The target is the ABC-type transporter Mla MlaB component from Streptomyces.

Target sequence: MSPEPARPRPAAAAPVPAGPRLDVYPLTGRRGFRAAGEVSLPTRVIWERALERAVREGEDVYYLELSALTFVDVAGAGVLADAARSLGEGRRLVLHRPPGSLPRVLDLLWPGLAGIEVSAS

Starting nanobody, numbered sequentially along the chain: QVQLAETGGGLVQPGGARTLSCAASESIPFLLDRGWYRQAPGKPRELVAEIDFRGKLKYGDSLKGRFTISRDNAANTVNLQMNNLAPEDTALYYCNALLIDGGRILDYWGQGTQVTVSS

Predicted complex (target, then binder):
């Protein structure tokens, strides 16, 4: 017989442990999403699904607002590169204000990658 | 955790030369690129030079071929040779390392070293 878990005690709830999070929000007034937080193994499915949707949604420009990304791992950069390669001719993903390391890694590990435009504004 | 330390800054006469050095606190196993950036007061930080894991060099457009980056893998250092310095080269110079560790993209910056070219 385990002394825990006991009956619920709403006034004394344990703190939620901090962990990697990624939140994805649709943009207003344009095709795209804003991503906030960390792209890493625990959040990879969220990132993959967002980019899978970006590929499917069929517009010539799709916007990714990334100013609130704090971290992107190599696998996450790879998901983005694969999404860019899956676009049809004349389509591109526009990265608004990405972490500076992301465009650098894309240039170093996926040289000549088409379908990505980086915007600082 | 990798720490970067710049040395070699200081006051220099116009037309002079200076070598900046950036030591890493430990060997960097999955290094993608090392570089030098600079920032003058009121201006954005700009690329000076970088050398990637294949040895490919890239220089900032404003440098007119006066600067040379090199690396010494045995000493874990990257050097910036600056020649024919002018007052517009006055800036805080930062070294940088971009690497992969456990699948994470890590971007390390030194504290910076000041280079001042007297007018």
């Amino acid at each position: 017989m385990s002394p825990e878990p006991a009956r619920p005690r709403p006034a004394a709830a344990a703190p939620v442990p901090a962990g990697p999070r990624l939140d994805v929000y649709p943009l207003t007034g344009r095709r795209g999403f804003r991503a906030a937080g960390e792209v890493s193994l625990p959040t990879r499915v969220i990132w993959e699904r967002a980019l899978e949707r970006a590929v499917r949604e069929g517009e010539d420009v799709y916007y990714l607002e990334l100013s609130a990304l704090t971290f992107v791992d190599v696998a996450g950069a790879g998901v983005l590169a694969d999404a860019a390669r899956s676009l049809g001719e004349g389509r591109r993903l526009v990265l608004h204000r990405p972490p500076g390391s992301l465009p650098r890694v894309l240039d170093l590990l996926w040289p000549g990658l088409a379908g990505i435009e980086v915007s600082a504004s | 955790q990798v720490q970067l330390a710049e040395t070699g800054g200081g006051l220099v006469q116009p037309g002079g030369a200076r070598t900046l050095s950036c030591a890493a606190s430990e060997s960097i196993p999955f290094l993608l690129d090392r570089g030098w950036y600079r920032q003058a007061p009121g201006k954005p930080r700009e690329l000076v030079a970088e050398i990637d894991f294949r040895g490919k060099l890239k220089y900032g457009d404003s440098l007119k071929g006066r600067f040379t980056i090199s690396r010494d893998n045995a000493a874990n250092t990257v050097n910036l040779q600056m020649n024919n310095l002018a007052p517009e080269d006055t800036a805080l110079y930062y070294c940088n390392a971009l690497l992969i560790d456990g699948g994470r993209i890590l971007d390390y910056w030194g504290q910076g070293t000041q280079v001042t070219v007297s007018s």

All structures and outcomes here come from computed predictions of the interface, not from measurements.

## Candidate 1: E50→W

Built from the starting design, the E50→W variant is predicted to be the weaker binder. The binder's E50, in CDR2, only grazes target R104, yet with tryptophan there the binder cannot be placed reliably. A bulky ring may suit the arginine's surroundings less well than an acid does. The starting design remains the running best.

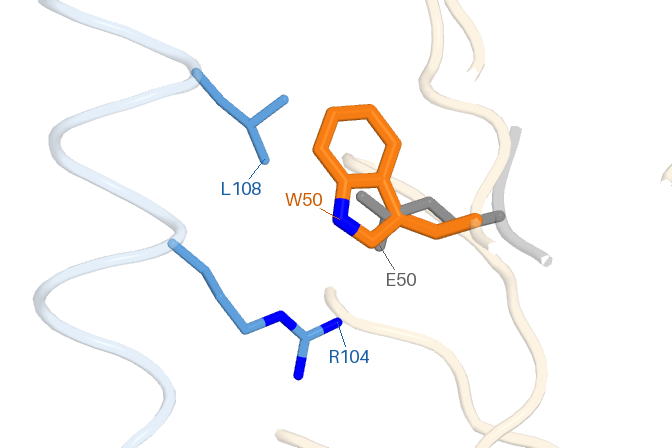
E50→W beside target R104 and L108, with the old side chain in gray, the new one in orange and target residues in blue. These views use one predicted model apiece and draw its polar contacts as dashes; some don't hold up in repeat predictions, and the text doesn't count them.

## Candidate 2: I100→M

Of the running best and the I100→M variant, the better predicted binder is the running best, by far. In CDR3, I100 rests against target V74. Methionine is also hydrophobic, but longer and more flexible, and in this background it yields no dependable model of the complex, leaving the cause uncertain.

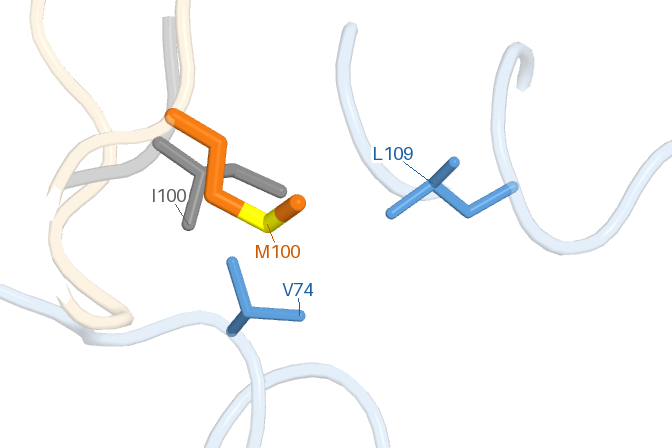
I100→M with target V74 and L109.

## Candidate 3: D33→S

Carrying D33→S, the binder forms a stronger predicted interaction than the running best. This CDR1 aspartate makes a salt bridge with target R104 and touches target L108, whereas serine hydrogen-bonds to the arginine. Binder E50 now supplies a salt bridge to that arginine, and binder R54 gains a hydrogen bond to the backbone of target L108. The smaller, neutral residue may let CDR2 engage more fully. This becomes the running best.

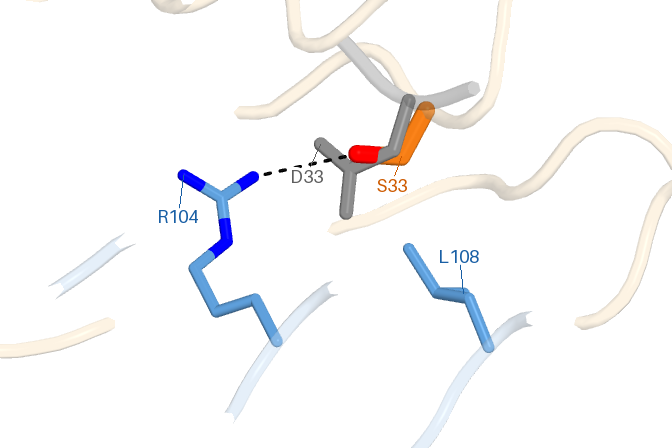
D33→S with target R104 and L108.

## Candidate 4: I100→M + G103→R + R104→L

Together in CDR3, I100→M + G103→R + R104→L greatly weaken predicted binding. The contacts do not explain why: binder position 100 still touches target V74, position 103 keeps its backbone hydrogen bond to that valine, and position 104 still lies against target F71. No single substitution can be blamed, and none is kept.

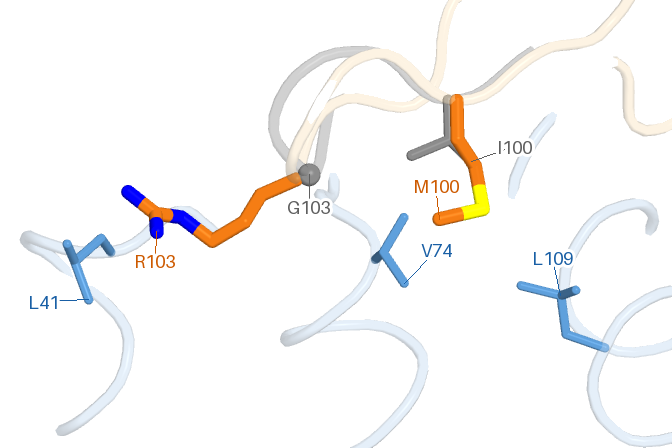
G103→R and I100→M with target L41, V74 and L109.

## Candidate 5: F53→Y + L98→A + D107→N

For predicted binding, F53→Y + L98→A + D107→N is very harmful. In the running best, F53 in CDR2 contacts target L109, while in CDR3 L98 lies against target R104 and binder D107 forms a salt bridge with it. The variant has no reliable placement. Adding a hydroxyl at a hydrophobic contact, shortening the leucine and removing the charge could each contribute.

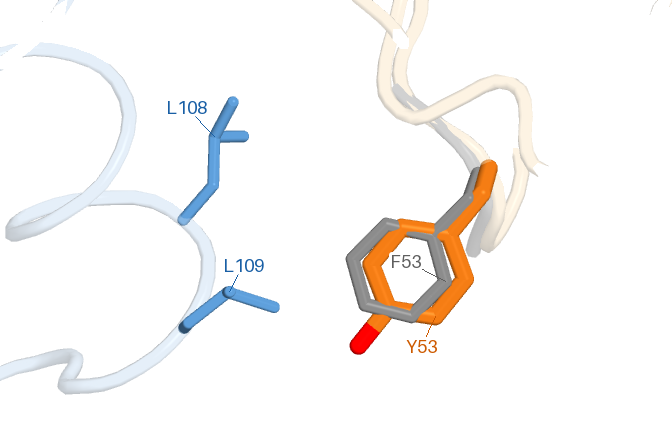
F53→Y with target L108 and L109, the variant overlaid on the earlier design's pose.

## Candidate 6: L98→I

L98→I is predicted to be unfavorable for binding. Isoleucine still contacts target R104, but that arginine loses its hydrogen bond from binder S33 and its salt bridge from binder E50, and S33 touches target L108 instead. Branching closer to the backbone may disturb the arginine's fit among its polar partners. Leucine stays.

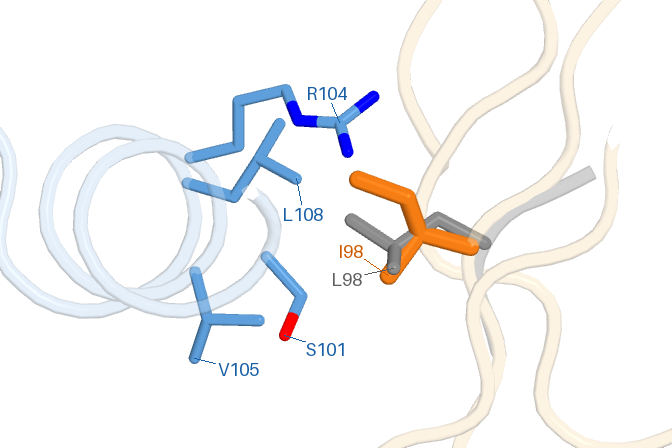
L98→I with target S101, R104, V105 and L108.

## Candidate 7: F30→N + L32→S + L99→Y

Made from the running best, the F30→N + L32→S + L99→Y variant is the stronger binder in the prediction. Binder positions 30 in CDR1 and 99 in CDR3 have no consistent target contact before or after. L32 contacts target L109, whereas S32 only brushes target L108.

Binder L31 now meets target L109, binder F53 meets target L108, and binder R54 adds a hydrogen bond to the backbone of target D107. Binder D52 loses contact with target L108, as does binder R104 with target F71. The loops appear to settle differently, though no one substitution can be credited. All three are carried forward.

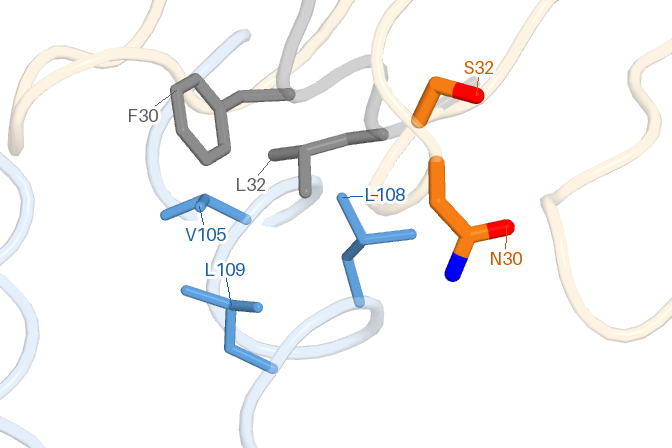
L32→S and F30→N with target V105, L108 and L109.

## Candidate 8: E50→W

Between the new running best and its E50→W variant, the running best is expected to bind better. Tryptophan reaches target D107, but gives up glutamate's salt bridge with target R104, and binder S33 loses its hydrogen bond to that arginine too. The ring's contact apparently fails to repay the polar losses, in keeping with candidate 1.

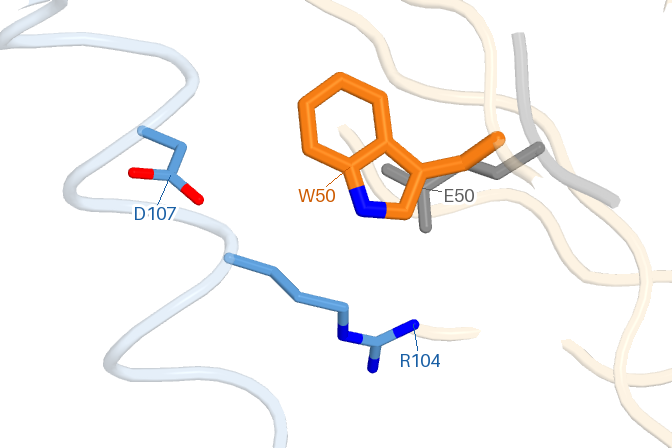
E50→W with target R104 and D107.

## Candidate 9: R54→V + L98→H + D107→S

With R54→V + L98→H + D107→S, the modelled interaction is far weaker than that of the running best. Binder R54 hydrogen-bonds to the backbone of target D107 and L108 and lies against target P111. Binder L98 touches target S101 and R104, and binder D107 pairs with that arginine. The variant finds no convincing position, plausibly because separate anchors are altered at once.

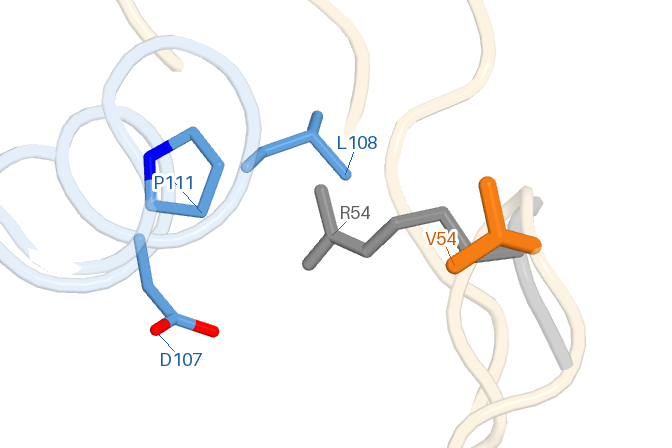
R54→V with target D107, L108 and P111, the variant overlaid on the earlier design's pose.

## Candidate 10: D101→E

D101→E leaves predicted binding essentially unchanged. Neither acid makes a lasting target contact from this CDR3 position, so lengthening the side chain while keeping its charge probably has little to disturb. The running best keeps D101.

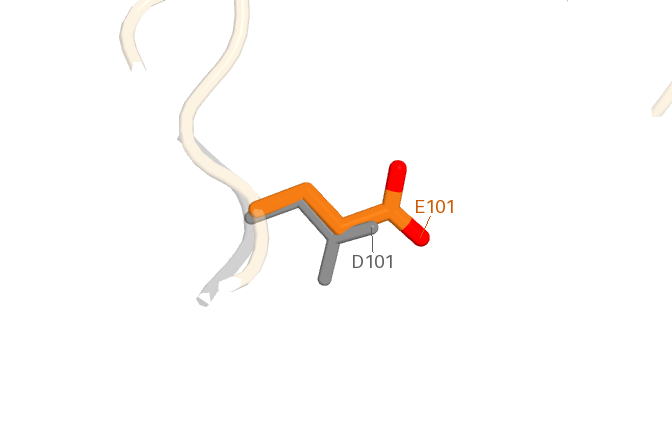
D101→E, with no target residue near enough to be drawn.

## Candidate 11: L31→G

For binding to the target, L31→G is computed to be very harmful. Leucine sits against target L109, while glycine only skims target L108. Binder S33 also loses its hydrogen bond to target R104, binder R54 its bond to the backbone of target D107, and binder I100 its contact with target V105. Removing the side chain and loosening CDR1 may unsettle the wider interface.

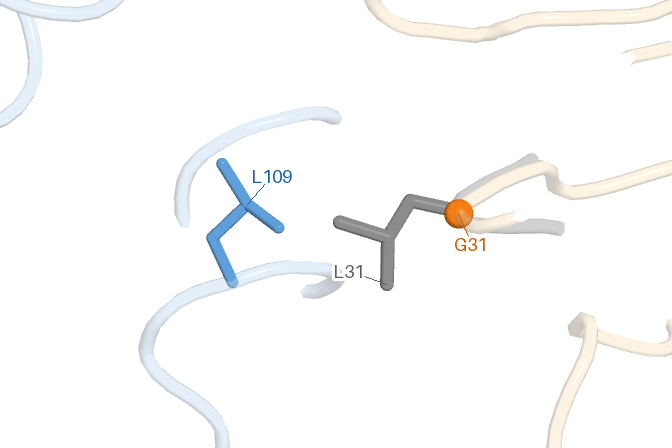
L31→G with target L109.

## Candidate 12: L31→I + S32→D + D107→S

L31→I + S32→D + D107→S is strongly unfavorable for predicted binding. The set reshapes the binder's contact with target L109, puts a charge near hydrophobic target L108, and removes an acid that pairs with target R104. Any of these could matter, and there is no trustworthy model of the new contacts.

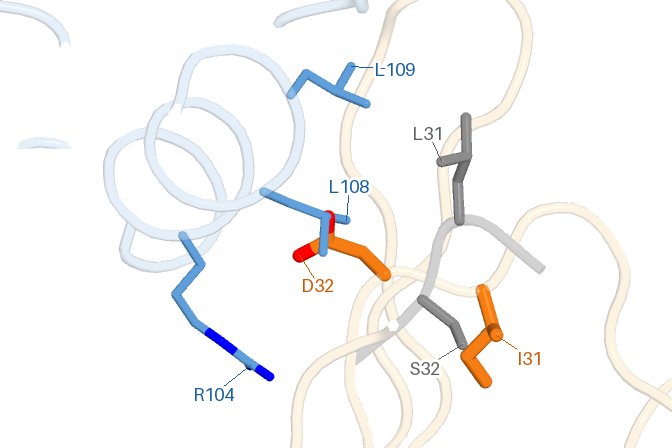
S32→D and L31→I with target R104, L108 and L109, the variant overlaid on the earlier design's pose.

## Candidate 13: I100→V

Derived from the running best, the I100→V variant is predicted to be neither clearly stronger nor weaker. Isoleucine touches target V74, V105 and L109, while the shorter valine retains only V74. That contact seems sufficient from this position in this background. The substitution is not adopted.

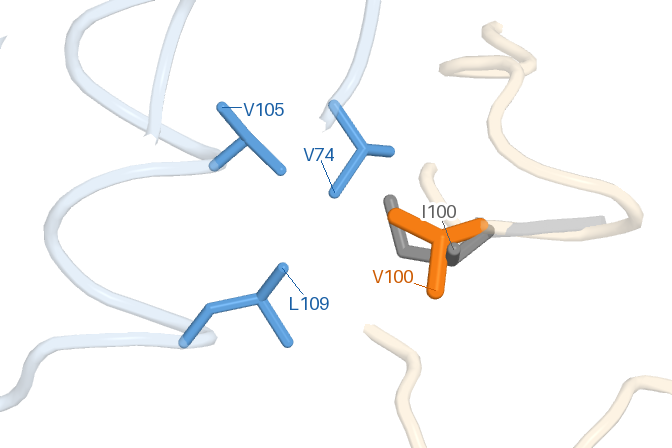
I100→V with target V74, V105 and L109.

## Candidate 14: L98→G

Of the running best and the L98→G variant, the running best is much the better predicted binder. Glycine removes the side chain that lies against target S101 and R104, and the complex can no longer be modelled with confidence. This isolates position 98 as important, probably for its hydrophobic bulk, although added backbone freedom may also count.

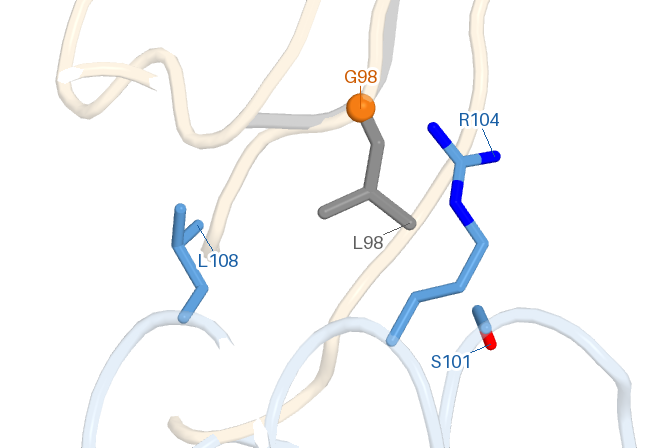
L98→G with target S101, R104 and L108, the variant overlaid on the earlier design's pose.

## Candidate 15: S32→K + R54→E + G103→V

Carrying S32→K + R54→E + G103→V, the binder is expected to interact far more weakly than the running best. No reliable arrangement emerges, so the reasons are tentative. Lysine adds bulk and charge near target L108, and glutamate cannot donate the hydrogen bonds that binder R54 gives to the target backbone. Valine may strain CDR3 where G103 bonds to the backbone of target V74.

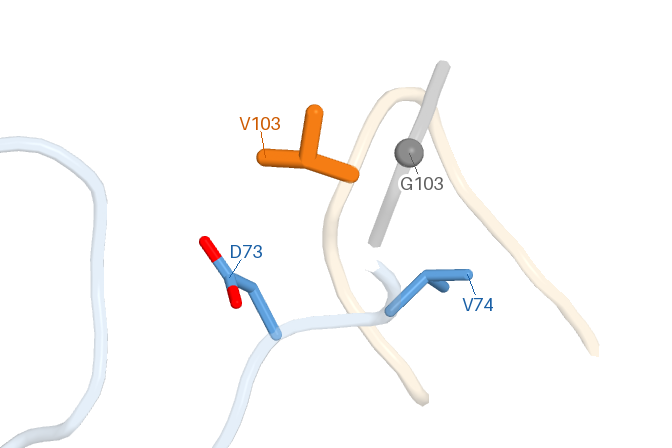
G103→V with target D73 and V74.

## Candidate 16: L31→P + E50→D + I100→M

L31→P + E50→D + I100→M strengthens predicted binding. Proline keeps leucine's contact with target L109 and adds target L108. Methionine keeps target V74 and L109 and exchanges target V105 for L108. The shorter D50 loses the salt bridge and only grazes target R104. Binder R54 also loses its bond to the backbone of target D107, and binder L98 its contact with target S101.

Better coverage of the target's leucines may outweigh these losses. Given candidates 2 and 4, methionine's effect seems to depend on its neighbors. All three substitutions enter the running best.

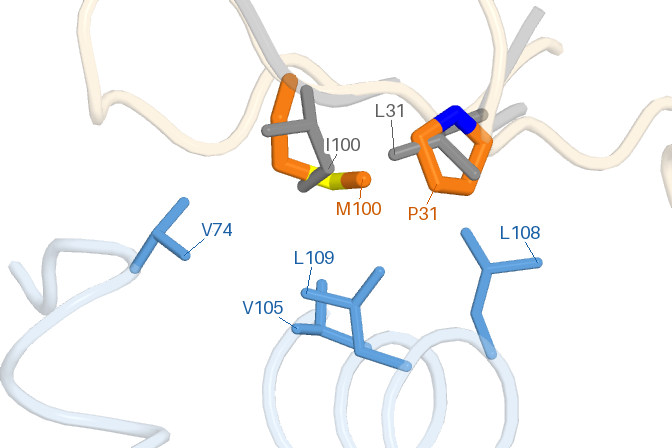
I100→M and L31→P with target V74, V105, L108 and L109.

## Candidate 17: S33→D + L98→F + I105→L

For modelled binding, S33→D + L98→F + I105→L is severely harmful. Beforehand, S33 lightly touches target R104 and L108, L98 contacts target R104 and V105, and I105 in CDR3 sits against target D73, V74 and V105. The variant cannot be positioned dependably. Restoring aspartate reverses candidate 3's substitution, but either reshaped hydrophobic side chain could also contribute.

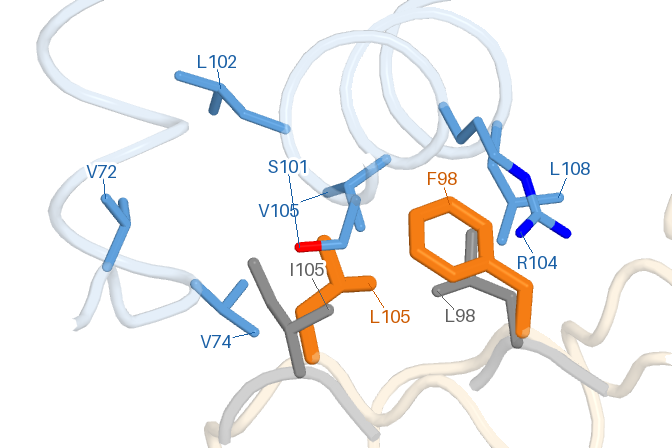
I105→L and L98→F with target V72, V74, S101, L102, R104, V105 and L108, the variant overlaid on the earlier design's pose.

## Candidate 18: L98→F

L98→F alone is about neutral for predicted binding. The ring keeps target R104 and V105 and adds target S101 and L108, while binder D50 gains a salt bridge with the arginine. The extra contacts bring no clear advantage, and leucine stays. Candidate 17's loss therefore probably involves its other substitutions, alone or combined with this one.

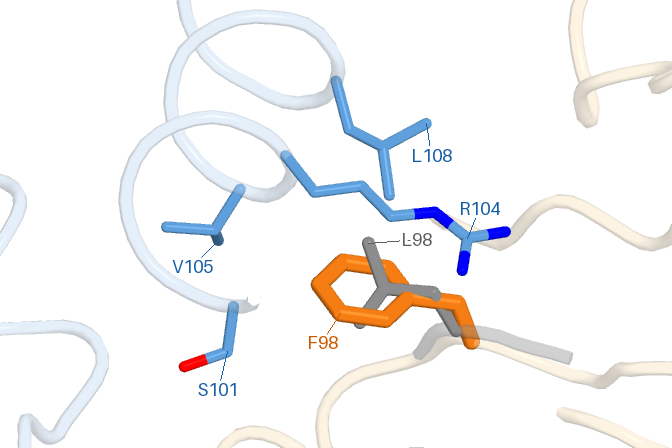
L98→F with target S101, R104, V105 and L108.

## Candidate 19: P31→L

Built from the running best, the P31→L variant is the weaker predicted binder. Proline contacts target L108 and L109, while leucine reaches only L109. This reversal isolates a benefit of proline in this background, perhaps from its broader contact or a stiffer CDR1. P31 is retained.

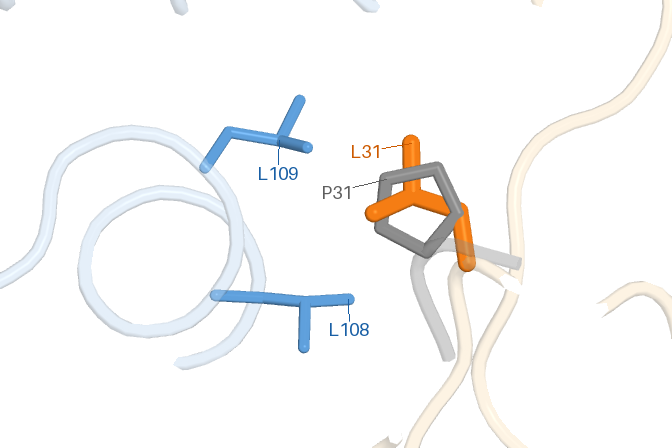
P31→L with target L108 and L109.

## The resulting design and what the target wants

The overall best is candidate 16, predicted to bind far better than the starting design and with a confidently modelled interface. It carries F30→N + L31→P + L32→S + D33→S + E50→D + L99→Y + I100→M.

Final sequence: QVQLAETGGGLVQPGGARTLSCAASESIPNPSSRGWYRQAPGKPRELVADIDFRGKLKYGDSLKGRFTISRDNAANTVNLQMNNLAPEDTALYYCNALYMDGGRILDYWGQGTQVTVSS

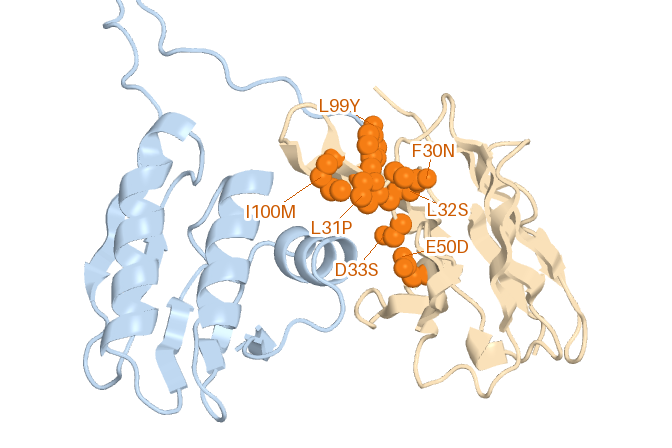
The whole final complex, with the target in pale blue, the binder in pale orange and side chains that differ from the start as orange spheres.

The predictions favor hydrophobic cover over the target's helical residues V74, V105, L108 and L109, supplied by binder P31, F53, L98, M100 and I105. At position 31, proline is preferred to leucine in the final background. Position 98 suits leucine or phenylalanine better than isoleucine. Position 100 depends on context: valine matches isoleucine where tried, and methionine appears in an improvement only alongside P31 and D50.

They also favor polar partners around target R104, here a hydrogen bond from binder N96 and a salt bridge from binder D107, with serine preferred to aspartate at binder position 33. Binder K56 and K58 form salt bridges with target D107. Binder R54 bonds to the backbone of target L108 and rests against target P111, while binder G103 pairs backbone to backbone with target V74.

The predictions argue against glycine at binder positions 31 and 98 and tryptophan at 50. Every candidate replacing binder F53, R54, G103, I105 or D107 also fares far worse, but always with other substitutions present, so keeping these residues is prudent even though their separate contributions are untested.